The target is a bacterial methylated-DNA--[protein]-cysteine S-methyltransferase.

Target sequence: MFVFETALGRCGVRWSEAGITEVVMPGSRGLATASLGDPAALPEAVRAGVAGIVALLAGERCDLCDIALDETGLDEFRRSVYAATRAVGPGATATYGEIARAIGAPTAARGVGAALGSNPFPIIVPCHRVLAADGALHGFSAPGGITTKRRMLEIECAPGFTQESLFG

Starting minibinder sequence: SRFMRESLRRMEEFEREIPSEEEFNRVYDEVYREYMRRMREIEESGSPDAEEEAERLEREFHEFTKLALRVLDKVLEELRRRGQ

Folding the sequences together gives this model.
Amino acid sequence: MFVFETALGRCGVRWSEAGITEVVMPGSRGLATASLGDPAALPEAVRAGVAGIVALLAGERCDLCDIALDETGLDEFRRSVYAATRAVGPGATATYGEIARAIGAPTAARGVGAALGSNPFPIIVPCHRVLAADGALHGFSAPGGITTKRRMLEIECAPGFTQESLFG
Amino acid sequence: SRFMRESLRRMEEFEREIPSEEEFNRVYDEVYREYMRRMREIEESGSPDAEEEAERLEREFHEFTKLALRVLDKVLEELRRRGQ
């Protein structure tokens, strides 16, 4: 596992020859005490992915849709959900129902929620950008999940999640 | 459900006595994981009542989450106050 710093704290990634297999979010067991990795030792595609995650969490409008993911072992429904979710760009949000409609399964919003709740690639598959129809956040697939989800939306200046109220 | 009613009570206590961020996250994550587990069981049951049960559980979790977001606002306000 490669461990690196972000504005949210320490993250990790695992990969295979096919791409990233897992993103490990801050607050995961053992991550805070793990040694930081040397980016020079990474495959170039993985290093670009890590750089994109760091930039996004620092507030840059970095689109991560081109990062290769190893989806070995994922069923077709999950792959469809993740592909549709990756189309939701930084600063935007979608509802679970909108994702369900986008994949041609308009009655599957709860199934979309299940797939996103077990998302092995948070940040890259931006499940934090998917909300309930009334704007409620629901859960997230990592420790401290709803707090982290809110923080990521604030960093991205998503509708309803600006930090401009610091003075108001 | 009994699980969701108990979860709601725990979060209502947090609204009255604001927890640490770590404590808030621990409780919310626990409730979310159990919600996901129960939803999966309902959907895999093959029960003719599965859709109605899933809708009920979903509504209950939605109400819990709305309360949790209000508590989270207070948790973050308290951290800002103490951090200064």
């Amino acid at each position: 596992m490669f461990v690196f710093e972000t504005a949210l704290g320490r993250c990790g990634v695992r990969w295979s020859e096919a791409g990233i297999t897992e993103v490990v979010m801050p607050g995961s067991r053992g991550l805070a005490t793990a040694s930081l990795g040397d980016p020079a030792a990474l495959p170039e595609a993985v290093r670009a992915g890590v750089a994109g995650i760091v930039a996004l969490l620092a507030g840059e409008r970095c689109d991560l849709c081109d990062i290769a993911l190893d989806e070995t072992g994922l069923d077709e429904f999950r792959r469809s959900v993740y592909a549709a979710t990756r189309a939701v760009g930084p600063g935007a949000t979608a509802t679970y129902g909108e994702i369900a409609r986008a994949i041609g399964a308009p009655t599957a919003a709860r199934g979309v929620g299940a797939a996103l709740g077990s998302n092995p690639f948070p940040i890259i598959v931006p499940c934090h950008r998917v909300l309930a129809a009334d704007g409620a956040l629901h859960g997230f697939s990592a420790p401290g999940g709803i707090t982290t989800k809110r923080r990521m939306l604030e960093i991205e200046c998503a509708p309803g999640f600006t930090q401009e109220s610091l003075f108001g | 459900s009994r699980f969701m009613r108990e979860s709601l009570r725990r979060m209502e206590e947090f609204e009255r006595e604001i927890p640490s961020e770590e404590e808030f996250n621990r409780v919310y994550d626990e409730v979310y994981r159990e919600y996901m587990r129960r939803m999966r069981e309902i959907e895999e049951s093959g029960s003719p009542d599965a859709e109605e049960e899933a809708e009920r559980l979903e509504r209950e979790f939605h109400e819990f989450t709305k309360l949790a977001l209000r508590v989270l606002d207070k948790v973050l306000e308290e951290l800002r106050r103490r951090g200064q």

All structures and effects described here are computed from models of the interface, not measured by experiment.

## Mutant 1: F61W

The mutation F61W, in helix 3 of the binder, is expected to reduce affinity greatly relative to the starting design, which serves as the baseline. The original phenylalanine rests against target H138. With tryptophan in its place, the binder cannot be positioned reliably on the target, so there are no new contacts to inspect. A reasonable inference is that the larger double ring does not fit the space beside H138. The baseline is unchanged.

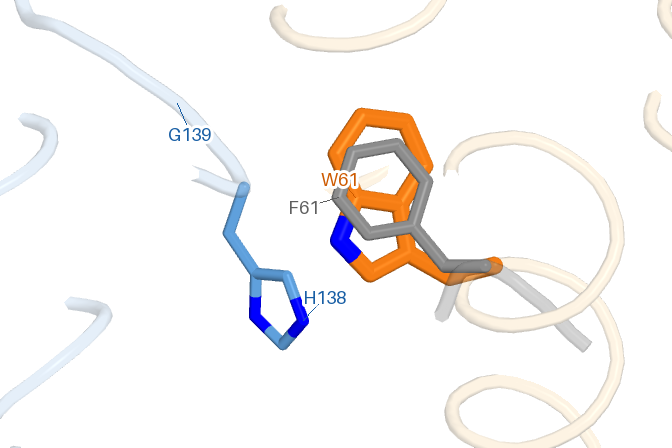
Binder mutation F61W beside target H138 and G139, with the old side chain in gray, the new one in orange and the target residues in blue. Here and below, any dashes link polar atoms that lie close in one sampled model; the text goes by what most predictions agree on, which may be fewer bonds.

## Mutant 2: Y32K

A large loss of affinity is expected from Y32K, in binder helix 2. The tyrosine lies against target G139, whereas the lysine mutant yields no trustworthy model of the complex. Because glycine has no side chain, it leaves the target backbone exposed, and a flat aromatic ring is well shaped to cover it. A flexible, charged lysine is probably a poor substitute. The baseline keeps Y32.

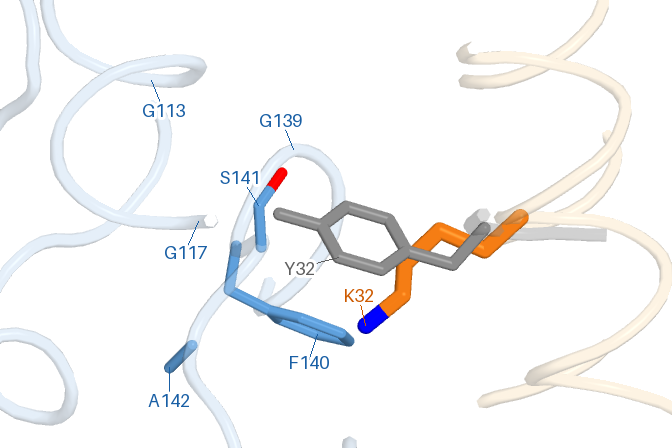
Binder mutation Y32K, shown with target G113, G117 and the loop from G139 to A142.

## Mutant 3: F24P

Introducing F24P into binder helix 2 is expected to reduce affinity sharply. F24 makes a hydrophobic contact with target I146, and no dependable binding arrangement emerges for the mutant. Proline removes the aromatic ring and also lacks the amide hydrogen needed for regular hydrogen bonding within a helix. Lost packing and a distorted helix are both plausible causes, and this mutant cannot separate them. It is discarded.

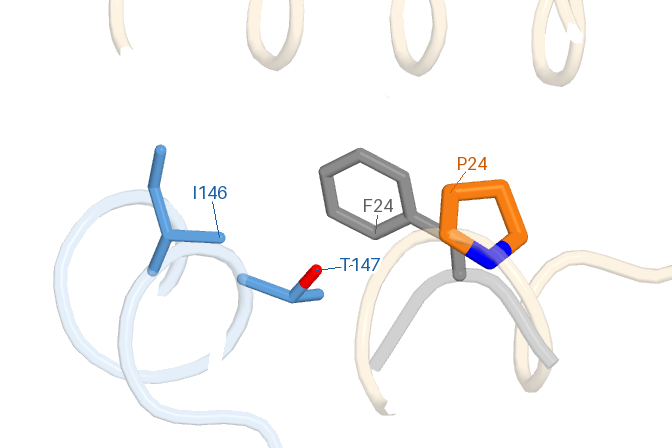
Binder mutation F24P next to target I146 and T147.

## Mutant 4: Y32R

With Y32R, the expected affinity falls far below that of the baseline. The tyrosine ring that covers target G139 is gone, and the placement of the binder becomes uncertain. Arginine has a planar end that can sometimes stack as a ring does, but that group is charged and sits on a flexible chain. It apparently suits this surface no more than lysine does, and the mutation is not kept.

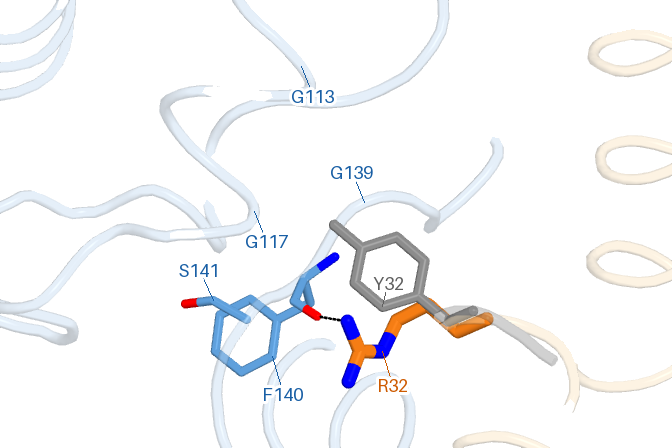
Binder mutation Y32R among target G113, G117, G139, F140 and S141.

## Mutant 5: Y32A

The Y32A mutation is also expected to reduce affinity severely. Alanine leaves only a methyl group where the ring meets target G139, and again the complex cannot be modelled with confidence. Since alanine is uncharged and favors helices, unwanted positive charge cannot explain all the losses at this position. What the lysine, arginine and alanine mutants share is the absence of tyrosine, which suggests that its side chain makes a contribution of its own. The starting design remains the baseline.

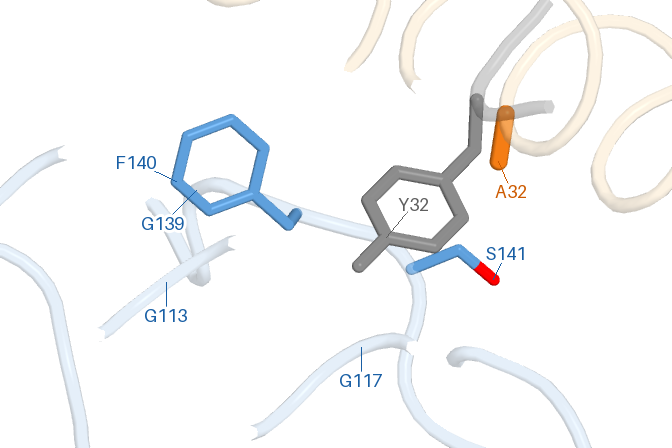
Binder mutation Y32A, with target G113, G117 and G139 to S141.

## Mutant 6: L69E

In binder helix 3, L69E is expected to enhance affinity. The leucine touches target A136, L137 and I146. Glutamate gives up I146 but stays against A136 and L137, and it adds a hydrogen bond to the L137 backbone. Its methylene groups can still pack while its carboxylate accepts a bond from a backbone amide, which may explain why a charged residue suits a site that looks hydrophobic.

Elsewhere, binder K66 gains a salt bridge with target D134 and binder L72 reaches target I146, while binder E58 loses its packing against target R110. L69E is carried forward into the new baseline.

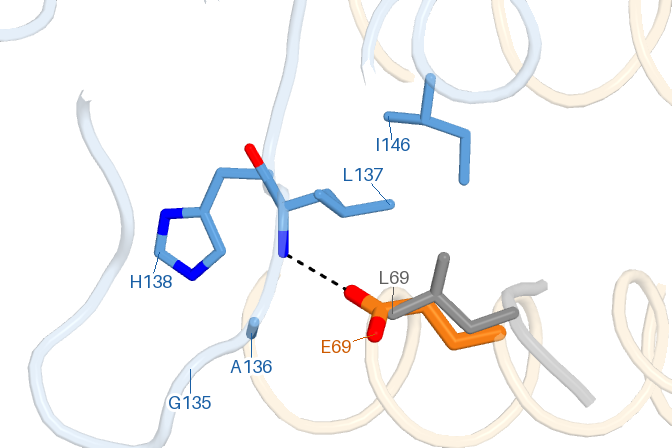
Binder mutation L69E beside target G135 to H138 and I146.

## Mutant 7: E58W

Adding E58W to the L69E baseline brings a further gain in expected affinity. The glutamate, in binder helix 3, forms a salt bridge with target R110. Tryptophan trades this for packing against both R110 and target H138. A broad indole ring is a good partner for arginine and histidine, and the salt bridge may be dispensable because other acidic binder residues lie close to R110.

Binder helix 2 also adjusts: Y28, D29 and Y32 gain packing against target G145, G144 and F140, respectively, although M39 loses touch with target R110. The baseline becomes L69E+E58W.

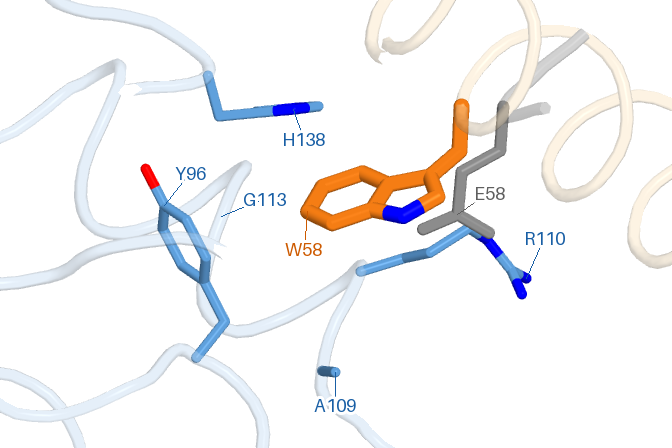
Binder mutation E58W among target Y96, A109, R110, G113 and H138.

## Mutant 8: F61Q

On this baseline, F61Q is expected to enhance affinity. Glutamine preserves the packing that phenylalanine makes against target H138 and adds a hydrogen bond to that residue's backbone. Binder Y28 loses its own bond to the H138 backbone, so the target in effect changes partners. New contacts also form between binder D29 and target P143 and between binder W58 and target A109, and binder M39 returns to target R110.

Taken with F61W, although that mutation is made on the starting design, the result suggests that position 61 benefits from a slender polar side chain and not from added bulk. The baseline is now L69E+E58W+F61Q.

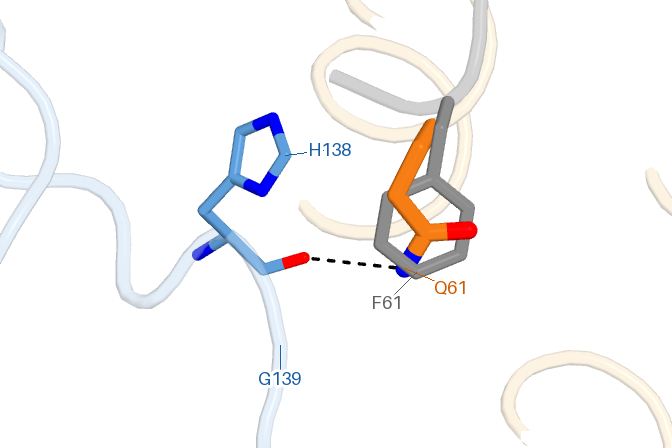
Binder mutation F61Q next to target H138 and G139.

## Mutant 9: E51D

E51D, in binder helix 3, is expected to leave affinity essentially unchanged. Glutamate and aspartate each form a salt bridge with target R110. Aspartate is shorter by one methylene group, but the long arginine side chain can probably accommodate the difference. With no clear advantage to the mutation, the baseline retains E51.

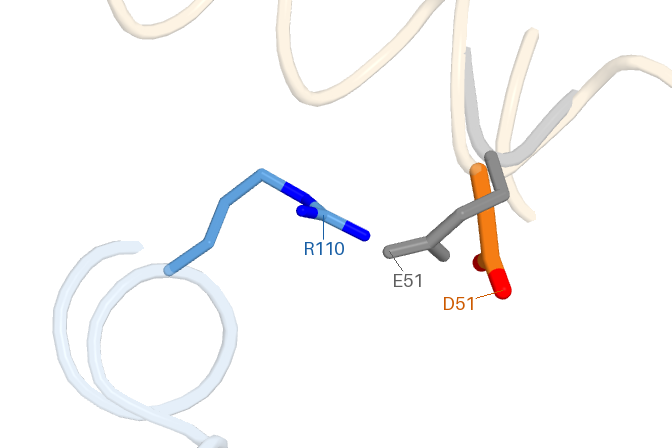
Binder mutation E51D with target R110.

## Mutant 10: E55D

One turn farther along the same helix, E55D has no appreciable effect on predicted affinity. Here too, a salt bridge with target R110 is present before and after the mutation. The exact length of the acidic side chain seems to matter little at either position, though neither mutant tests whether the charge itself is needed. E55 stays in the baseline.

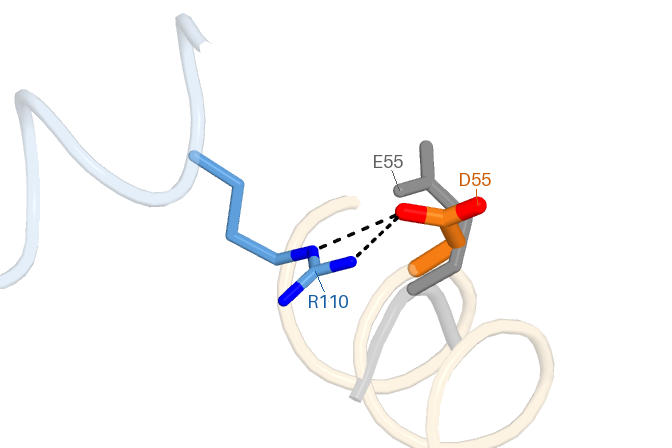
Binder mutation E55D with target R110.

## Mutant 11: W58E

The reversion W58E is expected to reduce affinity substantially. In the baseline, binder W58 nestles among target Y96, A109, R110, G113 and H138 and makes a backbone hydrogen bond to H138. Glutamate replaces all of this with a salt bridge to R110. Binder E55 loses its own bridge to that arginine, so the restored charge may simply displace a neighbor.

Binder Y28 recovers its hydrogen bond to the target H138 backbone but parts from target G145, and binder Y32 parts from target S141. The reversion supports the inference that broad packing is worth more at position 58 than another charge pair. W58 is retained.

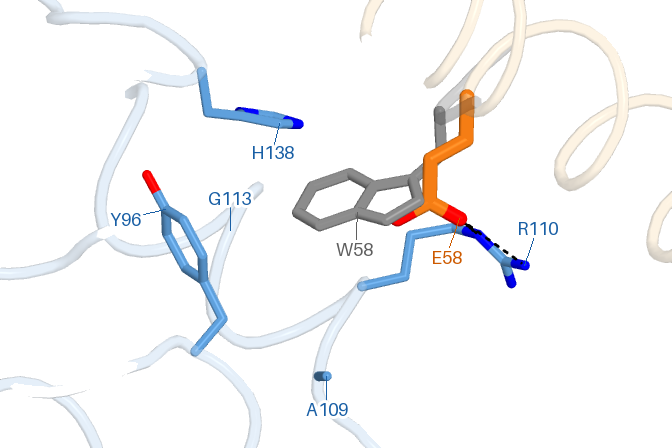
Binder mutation W58E, shown with target Y96, A109, R110, G113 and H138.

## Mutant 12: A54G

Affinity is expected to stay about the same with A54G, in binder helix 3. The alanine methyl group sits against target R110, whereas glycine only grazes it. Since several other binder residues engage this arginine, the small contact probably contributes little. Glycine usually destabilizes helices, but no clear penalty appears here. The baseline keeps A54.

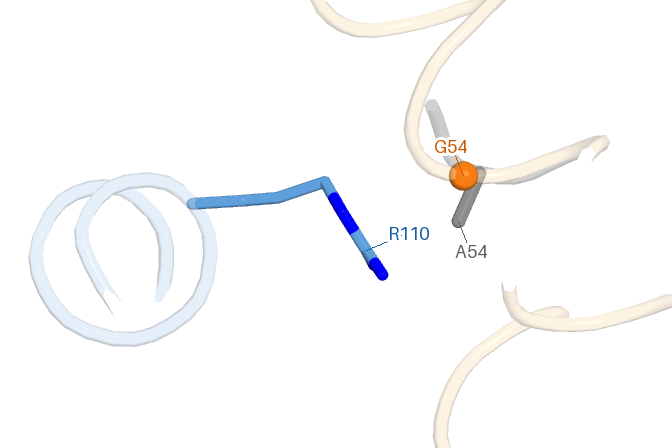
Binder mutation A54G near target R110.

## Mutant 13: L72Y

A steep drop in affinity is predicted for L72Y, in binder helix 3. Leucine fits against target I146 and T147. Tyrosine keeps T147 but exchanges I146 for target R150. Additional contacts appear between binder F24 and target T147 and between binder R80 and target G168, the last residue of that chain.

The longer, more polar side chain may be unable to take leucine's place against the hydrophobic I146. The new contacts evidently do not compensate, a reminder that touching more of the target need not improve a design. The mutation is rejected.

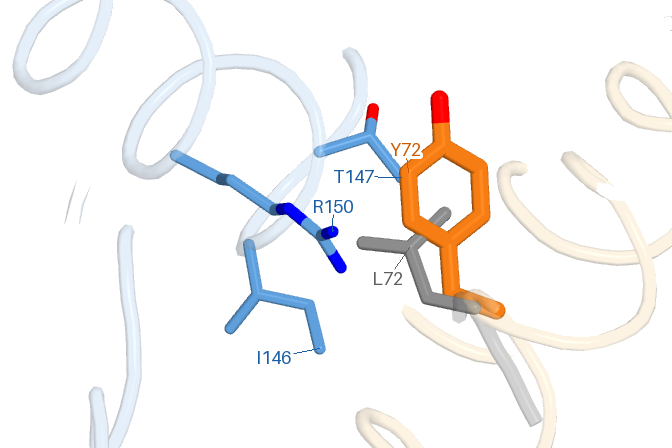
Binder mutation L72Y beside target I146, T147 and R150.

## Mutant 14: Y32V

Y32V is expected to reduce affinity by a wide margin. In the current baseline, binder Y32 stretches across target G139, F140 and S141. Valine reaches only S141, and binder W58 also loses contact with target A109. Hydrophobic character alone therefore seems insufficient: a short, branched side chain cannot cover the loop as a ring does. This reading agrees with the lysine, arginine and alanine mutants, and Y32 remains in place.

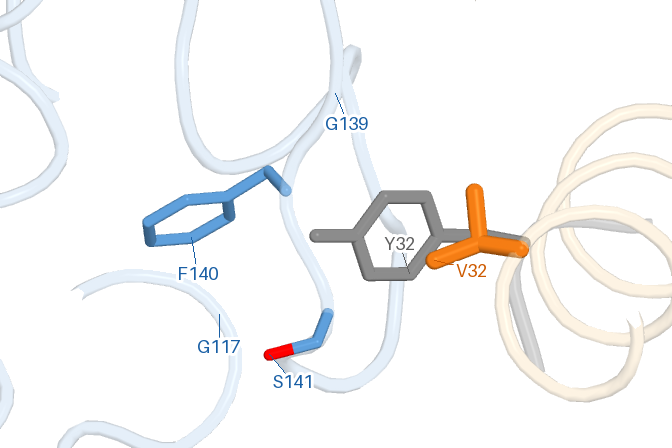
Binder mutation Y32V, with target G117, G139, F140 and S141.

## Mutant 15: R9A

The R9A mutation, in binder helix 1, is expected to be neutral for affinity. Neither arginine nor alanine makes a persistent contact with the target, which is consistent with a position outside the interface formed by helices 2 and 3. The baseline is left as it is.

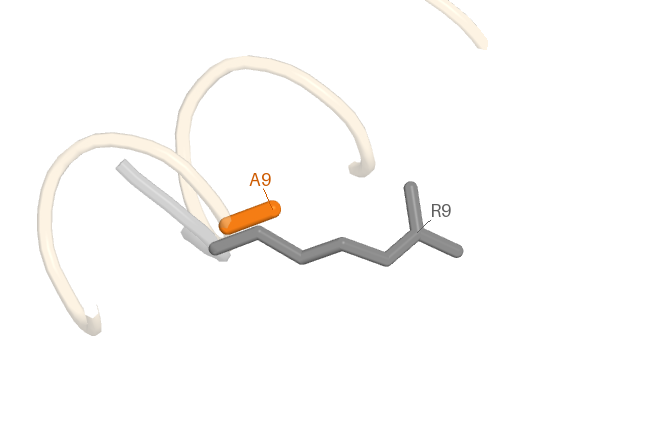
Binder mutation R9A, with no target residue near enough to be drawn.

## Mutant 16: E69K

Reversing a charge with E69K is expected to reduce affinity strongly. Binder E69 lies against target A136 and L137 and hydrogen bonds to the L137 backbone, while lysine merely brushes target I146. The changes extend along the helix: binder W58 loses its packing against target Y96 and its backbone hydrogen bond to target H138, and binder H62 loses contact with target A132. Binder Y28 does regain its bond to the H138 backbone.

The lysine side chain cannot accept a hydrogen bond. The residues tried here thus suggest a simple order, in which glutamate both packs and bonds, leucine only packs, and lysine does neither well. The baseline keeps E69.

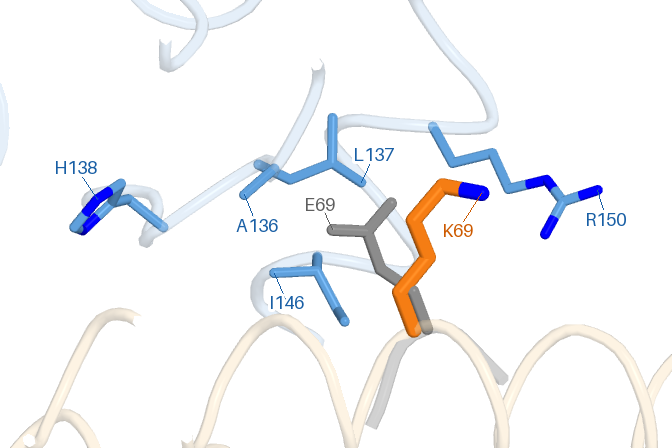
Binder mutation E69K among target A136, L137, H138, I146 and R150.

## The resulting design

The best design overall is L69E+E58W+F61Q. Its interface is modelled with confidence, and the three mutations together are expected to enhance affinity greatly over the starting design.

Final sequence: SRFMRESLRRMEEFEREIPSEEEFNRVYDEVYREYMRRMREIEESGSPDAEEEAERLWREQHEFTKLAERVLDKVLEELRRRGQ

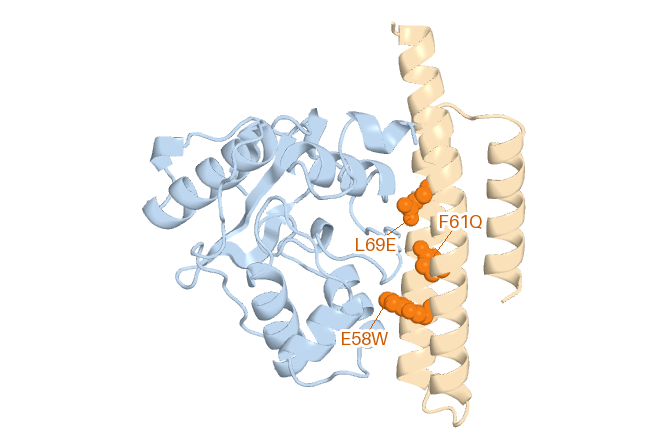
The whole final complex, with the target in pale blue, the binder in pale orange and the mutated side chains W58, Q61 and E69 as orange spheres.

## What the target favors

The predictions favor a binder that covers the target loop from D134 to G145 and forms hydrogen bonds with its exposed backbone. On binder helix 3, this means glutamate at 69 to bond with target L137, glutamine at 61 to bond with target H138, and tryptophan at 58 to pack between target R110 and H138. On helix 2, it means tyrosine at 32, spread over target G139 to S141. The hydrophobic binder residues F24 and L72 are worth keeping against target I146, although each is compared with only one alternative.

The models tolerate a shorter acid at binder position 51 or 55, glycine at 54 and alanine at 9, without benefit. They argue against small or positively charged replacements for Y32, proline at 24, glutamate in place of W58, lysine at 69, and the added bulk of tryptophan at 61 or tyrosine at 72.